Designing a minibinder for a Sphingomonas MoaD/ThiS family protein

The surface that the binder covers on its target, a MoaD/ThiS family protein from Sphingomonas, is made mostly of loops, with a few residues from helix and strand. It mixes hydrophobic side chains with charged and polar ones.

The target sequence is: MKVLFYGRLAEAIAPELEVDARPGCSVAELRTMLAAEHPEAGPVLRSKRVRTCVGHAFVPDDYRLATADTVEFLSPVSGG

The starting minibinder, 94 residues long, is: GVLLREVFDAYFMLELKDEDGRVLRRVPVYLLVEYEVEKDGLSPDDPEYFIKLRIEIQLNARDVTPEELKRVKPEIYERVEGEIERAVEELISR

Predicted structure:
């Protein structure tokens, strides 16, 4: 599946990655896998202040992903 | 939904500091900034706002090493995100 990162996440990891994740992997599981592969970005990736979009909609961390999905990770506007 | 989309350039001076916080030198920075602000509707009573931010950073290679750039990038992103936050606050306060 394709994963897009914005803001500080893009700087810490990459603007875009192709990720080989199992069909039905949850967003929470994806965060865990990415944090393991990119330890320097782990704290940011595990932050609940970072939101996830699939398609044109924000999704919760228990959302199940398909292999054709494009997953976007976004930072909040406020730095807090 | 997309609330705001902007493309702009910015110019400012960044301070390169040592581990004690003392300014070693200042570096001019030119940025091309593109962003979109997304409204999170999961909590309609108290919506949150998120950004899709991309920055192209241009520096004189004589002024900044790759290692120095890596150290200042977080500050650059923080400043830009702060400006975007201010713009969003003005927009939603109408």
């Amino acid at each position: 599946m394709k994963v897009l990162f914005y803001g500080r996440l893009a700087e810490a990891i990459a603007p875009e990655l192709e990720v080989d994740a199992r069909p039905g992997c949850s967003v929470a599981e994806l965060r865990t896998m990415l944090a393991a592969e990119h330890p320097e970005a782990g704290p940011v990736l595990r932050s609940k202040r970072v939101r996830t979009c699939v398609g044109h909609a924000f999704v919760p961390d228990d959302y199940r992903l398909a292999t054709a999905d494009t997953v976007e990770f976004l930072s909040p506007v406020s730095g807090g | 939904g997309v609330l705001l989309r902007e493309v702009f350039d910015a110019y400012f001076m960044l301070e390169l500091k040592d581990e004690d916080g003392r300014v070693l030198r200042r570096v001019p920075v030119y940025l091309l900034v593109e962003y979109e602000v997304e409204k999170d509707g999961l909590s309609p009573d108290d919506p949150e706002y998120f950004i899709k931010l991309r920055i192209e950073i241009q520096l004189n290679a004589r002024d900044v090493t790759p290692e120095e750039l890596k150290r200042v990038k977080p500050e650059i992103y923080e400043r830009v995100e702060g400006e975007i936050e201010r713009a969003v606050e003005e927009l939603i306060s109408r």

Every structure and binding outcome here is a prediction from a modelled interface, not a measurement. The starting design has no reliable placement on the target. Each round mutates the working design, meaning the best binder so far, and is judged against it. Mutated residues are always the binder's.

1. What happens with isoleucine in place of Glu81 and lysine in place of Glu85, both in the binder's helix? The pair is predicted to weaken binding and is dropped. Two negative charges give way to a hydrophobic side chain and a positive one, but neither design docks reliably, so no contact explains the loss.

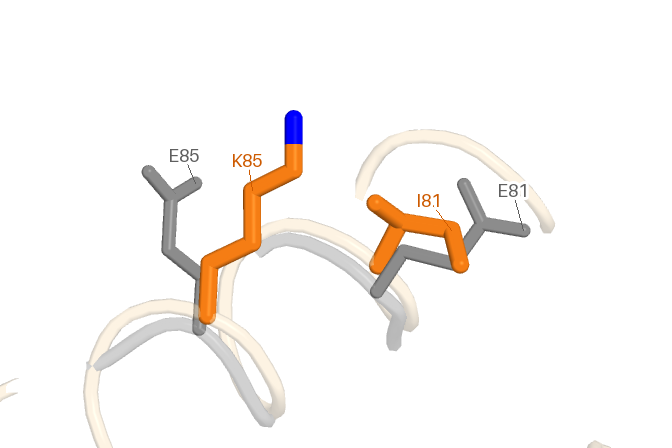
Binder mutations Ile81 and Lys85, with no target residue near enough to draw; close-ups show old side chains in gray, new ones in orange and target residues in blue. Each close-up shows one of several predicted models, with close polar atoms joined by dashes; the text goes by what most predictions agree on, which may be fewer bonds.

2. How does the third strand respond to valine in place of Lys52 and isoleucine in place of Arg54? The variant underperforms in silico. Such branched side chains generally suit strands, yet the binder's position stays uncertain, and both basic residues are retained.

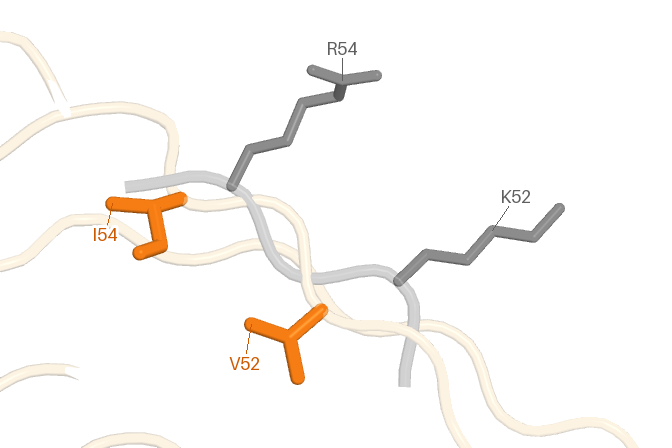
Binder mutations Val52 and Ile54, with no target residue in range.

3. What about glutamate in place of Lys39, in the second strand, with alanine in place of Glu85? Binding is predicted to weaken, so the starting design stays. With no trustworthy pose before or after, neither the charge reversal nor the shorter side chain can be blamed.

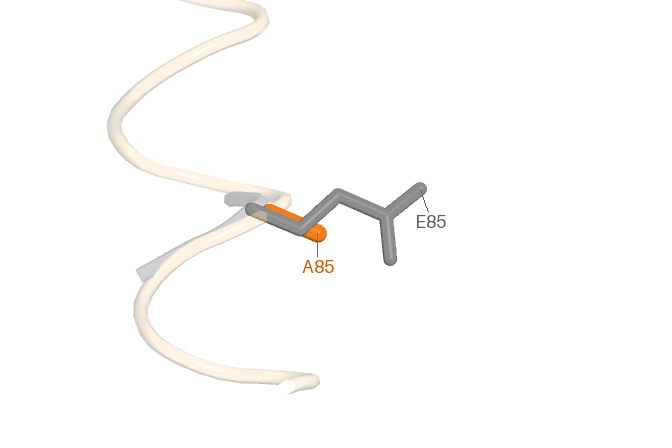
Alanine in place of binder Glu85, with no target residue nearby.

4. How does the helix fare with leucine in place of Glu81 and tyrosine in place of Glu85? This version underperforms in silico and is set aside. Trading the two acids for bulky, uncharged residues brings no settled interface to interpret.

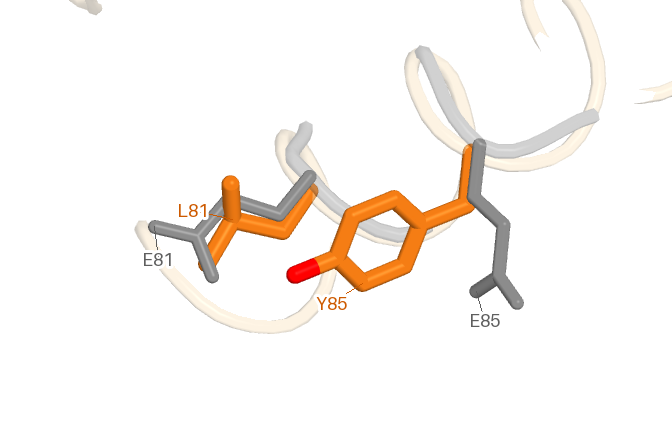
Binder mutations Leu81 and Tyr85, with no target residue close enough to show.

5. What follows from threonine in place of Asp40, in the second strand, and valine in place of Glu78, in the helix? Together they are predicted to weaken binding, and neither is kept. Two acids are removed, but docking remains unresolved and the cause is unclear.

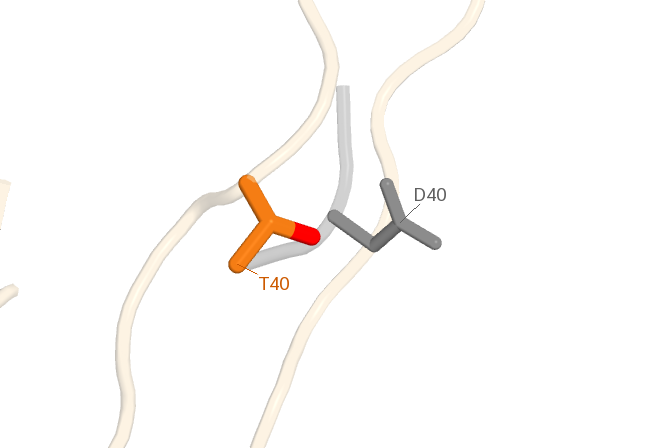
Threonine in place of binder Asp40, with no target residue in range.

6. What does valine in place of Glu85 do on its own? It is predicted to strengthen binding and enters the working design. The previously unplaced binder now takes a defined position, with Val85 resting against the target's loop residues Val77 and Ser78. A compact hydrophobic side chain plausibly suits this spot better than an acid, which prefers water. Lysine, alanine and tyrosine each came here with another mutation, so their own effects are unknown.

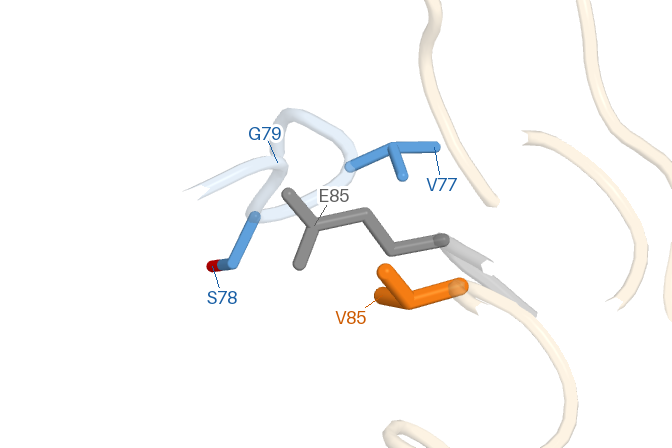
Valine in place of binder Glu85, beside target Val77, Ser78 and Gly79.

7. What comes of histidine in place of Leu42, in a loop, and proline in place of Glu81, in the helix? The variant underperforms badly in silico and is discarded. Leu42 has no lasting target contact, but Glu81 forms a salt bridge with target Arg8, and the mutant loses its defined pose. Proline removes that charge and tends to disrupt helices, either of which could contribute.

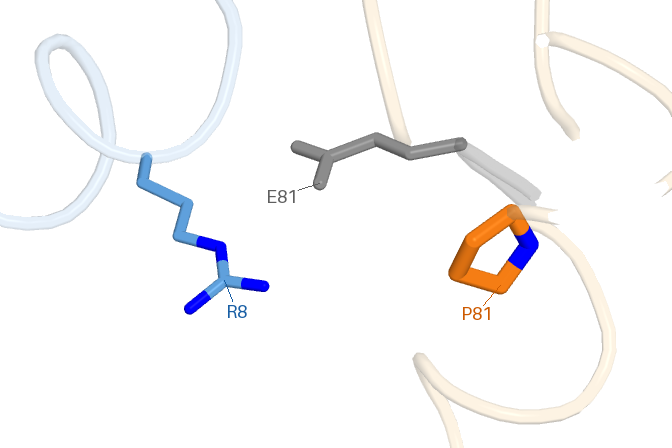
Proline in place of binder Glu81, overlaid on the earlier pose near target Arg8.

8. How do aspartate in place of Glu48 and leucine in place of Arg54 play out in the third strand? They are predicted to weaken binding sharply and are not kept. Glu48 pairs with target Arg49 and Arg51. Binder Arg54 hydrogen-bonds to the backbone of target Phe5 and Pro15 while lying against Tyr6 and Pro15. Aspartate has less reach, and leucine's side chain cannot donate hydrogen bonds, which may explain why the variant no longer docks reliably.

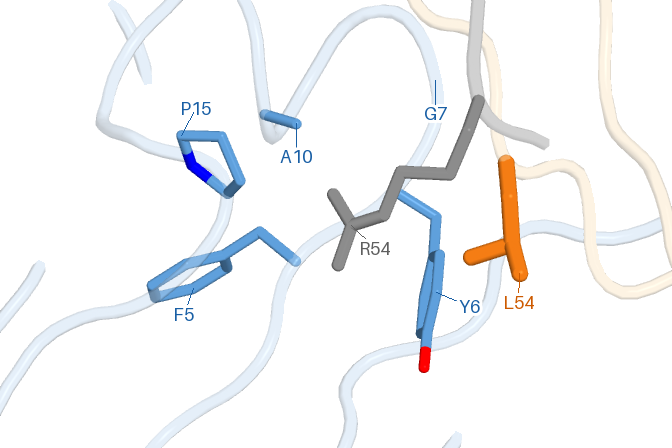
Leucine in place of binder Arg54, overlaid on the earlier pose near target Phe5, Tyr6 and Pro15.

9. What if the second strand carries leucine in place of Glu38 and glutamate in place of Lys39? This pair outperforms in silico and is carried forward. Both positions graze target Phe58 before and after, and Leu38 also brushes target Leu74. Leucine may suit those hydrophobic neighbours better, though such faint contacts explain little.

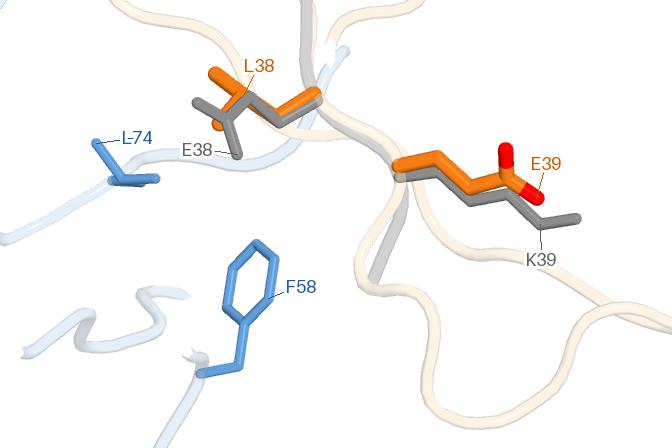
Binder mutations Leu38 and Glu39, with target Phe58 and Leu74.

10. What is the effect of alanine in place of Pro47, in a loop, and valine in place of Ile51, in the third strand? Binding is predicted to strengthen, and both join the working design. Position 47 has no persistent target contact in either form. Val51, like isoleucine, shares a backbone hydrogen bond with target Ser75 and leans on target Val77. The unchanged contacts leave the gain unexplained.

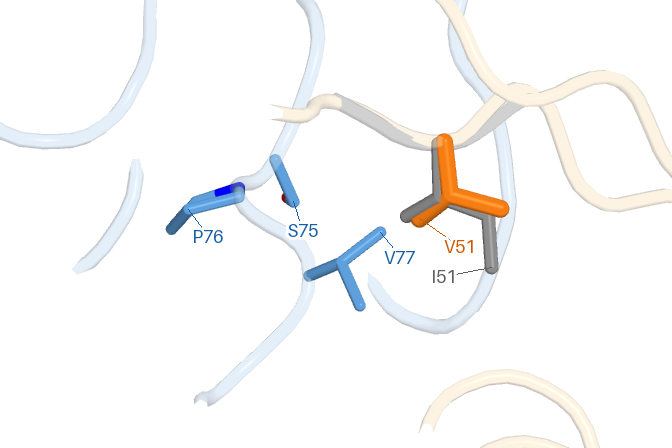
Valine in place of binder Ile51, alongside target Ser75, Pro76 and Val77.

11. How does tyrosine in place of Phe50, in the same strand, compare? It performs about equally in silico, so phenylalanine stays. Either ring nestles against target Arg51, Phe58, Leu74, Ser75 and Pro76, and tyrosine adds a hydrogen bond to that arginine. An extra bond need not pay, perhaps because a hydroxyl must give up water to make it.

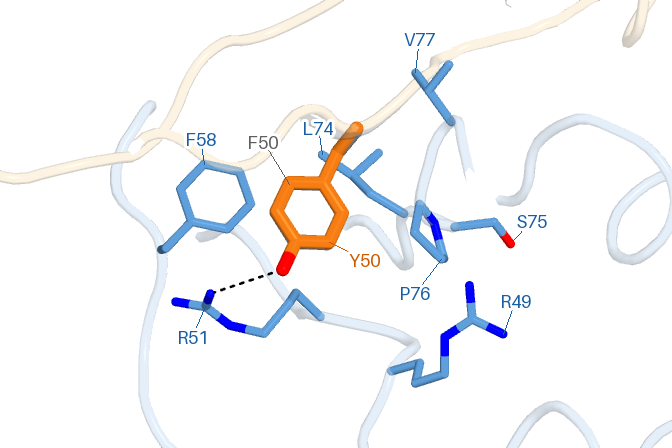
Tyrosine in place of binder Phe50, among target Arg51, Phe58, Leu74, Ser75 and Pro76.

12. What results from valine in place of Asp40, plus aspartate in place of Pro74 and serine in place of Glu78 in the helix? The trio is predicted to strengthen binding and is adopted. Where Pro74 and Glu78 only skim target Arg8, Asp74 makes a salt bridge to it and Ser78 a hydrogen bond. Val40 gives up aspartate's salt bridge to target Arg51 but stays against target Phe58, and binder Ile84 newly meets target Val77. Better engagement of Arg8 is a plausible contributor, although no mutation is tested alone.

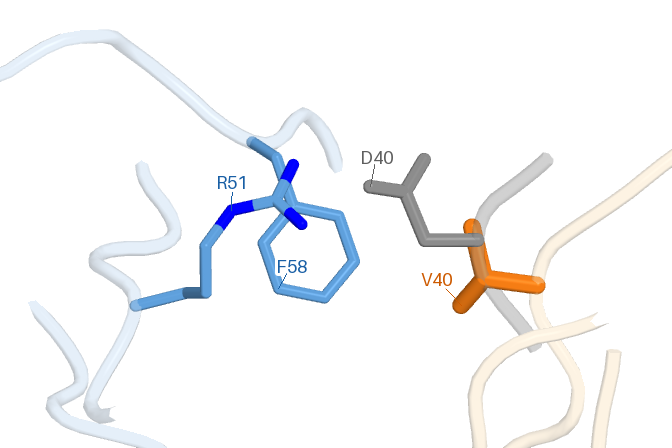
Valine in place of binder Asp40, with target Arg51 and Phe58.

13. How do the strands take isoleucine in place of Leu38, leucine in place of Phe50 and histidine in place of Arg54? The variant underperforms by a wide margin in silico and is dropped. It has no dependable pose. Leu38 only brushes target Leu74, so likelier causes are the loss of Phe50's broadly packed ring and of Arg54's long reach to the target backbone.

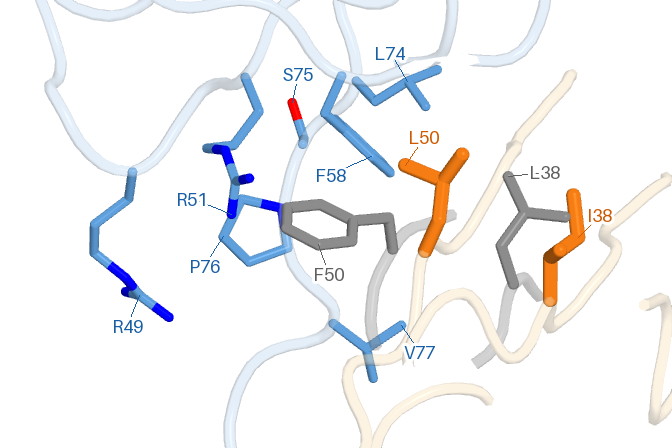
Binder mutations Leu50 and Ile38, overlaid on the earlier pose near target Arg51, Phe58, Leu74 and Pro76.

14. What happens with tyrosine in place of Lys52, serine in place of Arg54 and, in the helix, glutamine in place of Tyr77? Binding is predicted to weaken greatly, and the working design stands. Lys52 lies along target Tyr6 and Leu74 and forms a salt bridge with target Glu72. Binder Tyr77 covers target Gly7, Arg8 and Glu11, hydrogen-bonding to the last. With Arg54 also replaced, three well-connected side chains go at once, and the loss of a clear pose cannot be pinned on one.

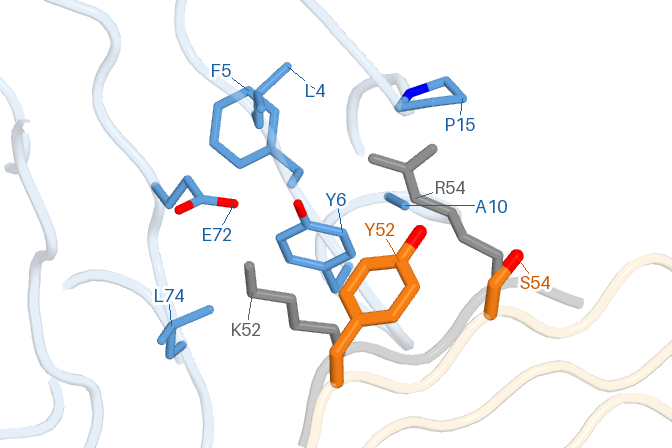
Binder mutations Ser54 and Tyr52, overlaid on the earlier pose near target Phe5, Tyr6, Pro15, Glu72 and Leu74.

15. What about leucine in place of Tyr77 and leucine in place of Val88, both in the helix? The pair heavily underperforms in silico and is rejected. Docking becomes uncertain. Val88 has only a glancing contact with target Val77, so suspicion falls on position 77, where leucine offers neither a flat ring nor a hydroxyl for target Glu11. Extra bulk at 88 could also matter.

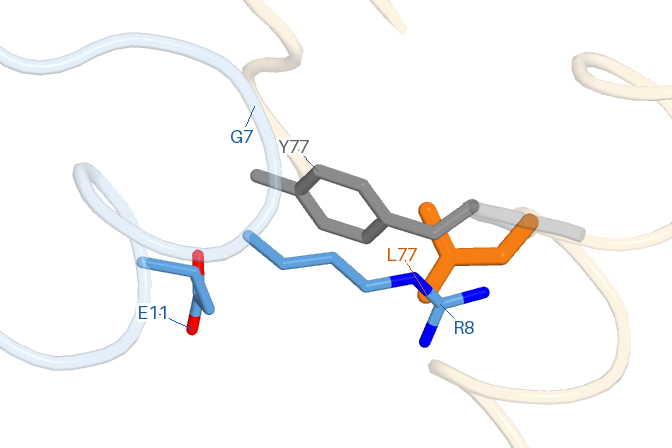
Leucine in place of binder Tyr77, overlaid on the earlier pose near target Gly7, Arg8 and Glu11.

16. Where do tyrosine in place of Val51, phenylalanine in place of Lys52 and glutamate in place of Val88 lead? They are predicted to weaken binding severely, and none is kept. The variant cannot be placed with confidence. Tyrosine may crowd the backbone pairing with target Ser75, phenylalanine cannot form a salt bridge with target Glu72, and glutamate would bring charge near the target's hydrophobic Val77.

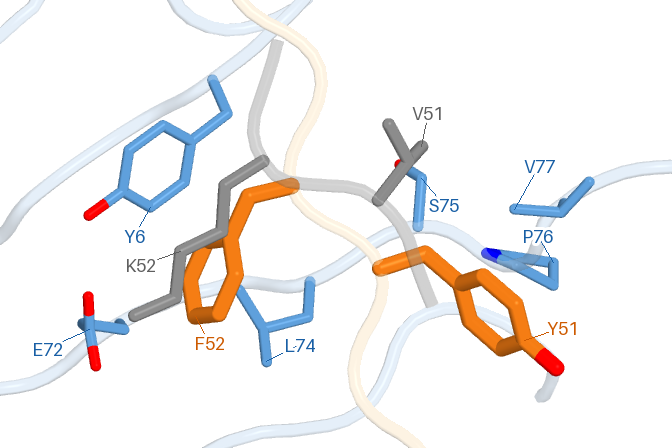
Binder mutations Phe52 and Tyr51, overlaid on the earlier pose near target Tyr6, Glu72, Ser75 and Val77.

17. How does the binder fare with asparagine in place of Val51, methionine in place of Lys52 and serine in place of Tyr77? It greatly underperforms the working design in silico and is set aside. No settled pose remains. Asparagine is a polar partner for target Val77, methionine lacks the charge for target Glu72, and serine is probably too small to cover target Gly7, Arg8 and Glu11. Any of these could contribute.

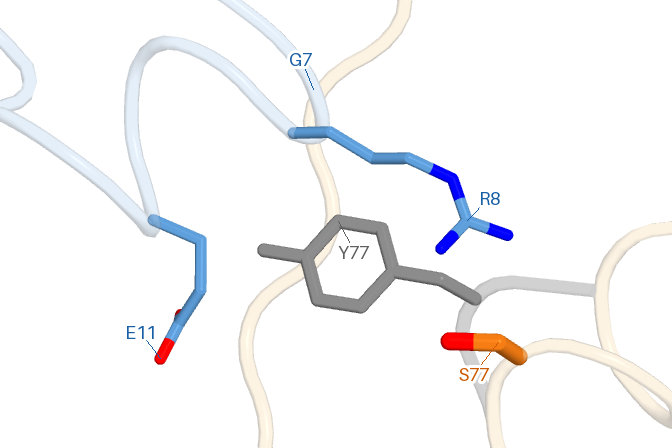
Serine in place of binder Tyr77, overlaid on the earlier pose near target Gly7, Arg8 and Glu11.

18. What comes of proline in place of Arg62 and isoleucine in place of Val64, both loop positions, with leucine in place of Ile92 in the helix? The combination outperforms in silico and becomes the working design. None of these positions holds a steady target contact before or after. An effect on the binder's own fold, such as a stiffer loop, is possible, but the contacts offer no explanation.

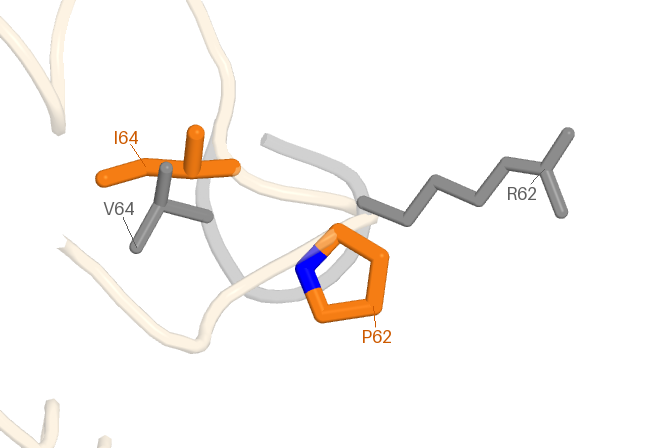
Binder mutations Pro62 and Ile64, with no target residue near enough to draw.

19. What if the helix carries isoleucine in place of Tyr77, serine in place of Glu81 and threonine in place of Val85? This set is predicted to weaken binding steeply and is discarded. The variant lacks a reliable pose. It gives up tyrosine's ring and bond to target Glu11, removes a salt bridge to target Arg8, and makes the side chain against target Ser78 more polar. The damage may be shared.

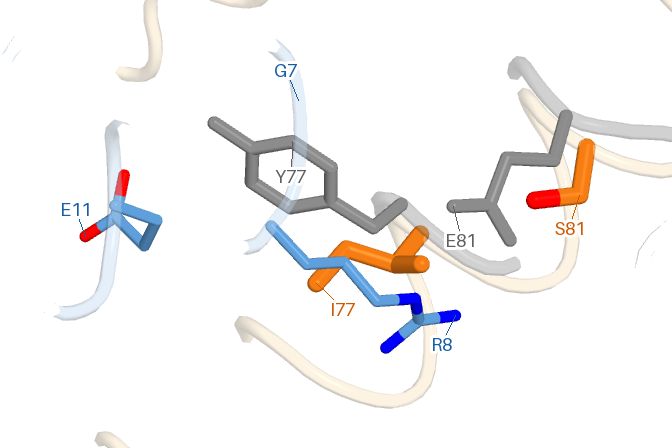
Binder mutations Ile77 and Ser81, overlaid on the earlier pose near target Gly7, Arg8 and Glu11.

The best design overall comes from round 18 and accumulates the mutations of rounds 6, 9, 10, 12 and 18. It far outperforms the start in silico and has a confidently modelled interface.

Its sequence is: GVLLREVFDAYFMLELKDEDGRVLRRVPVYLLVEYEVLEVGLSPDDAEYFVKLRIEIQLNAPDITPEELKRVKDEIYSRVEGEIVRAVEELLSR

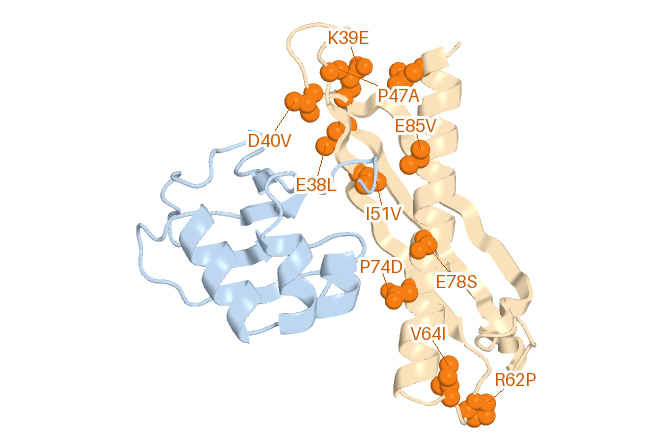
The whole final complex, with the target in pale blue, the binder in pale orange and side chains that differ from the start as orange spheres.

The predictions favor a binder that lays a strand along the target's loops, with backbone hydrogen bonds from binder Tyr49, Val51 and Leu53 to target Val77, Ser75 and Gly7, respectively. On that strand they favor an aromatic ring at 50, either phenylalanine or tyrosine, and a compact hydrophobic residue at 51. Long charged side chains flank these: binder Glu48 meets target Arg51, Lys52 meets target Glu72, and Arg54 reaches the backbone of target Phe5 and Pro15. From the second strand, Val37 and Val40 add packing against target Val77 and Phe58.

On the binder's helix, the favored pattern is tyrosine at 77, acids at 74 and 81 with serine at 78 around target Arg8, lysine at 73 for target Glu11, and valine at 85 against target Ser78. That valine is the only gain traced to a single mutation; most other preferences are inferred from grouped changes and modelled contacts. With that caution, the predictions argue against removing the rings at binder positions 50 and 77, neutralizing 52, 54 or 81, placing a bulky or polar residue at 51, or putting proline in the middle of the helix.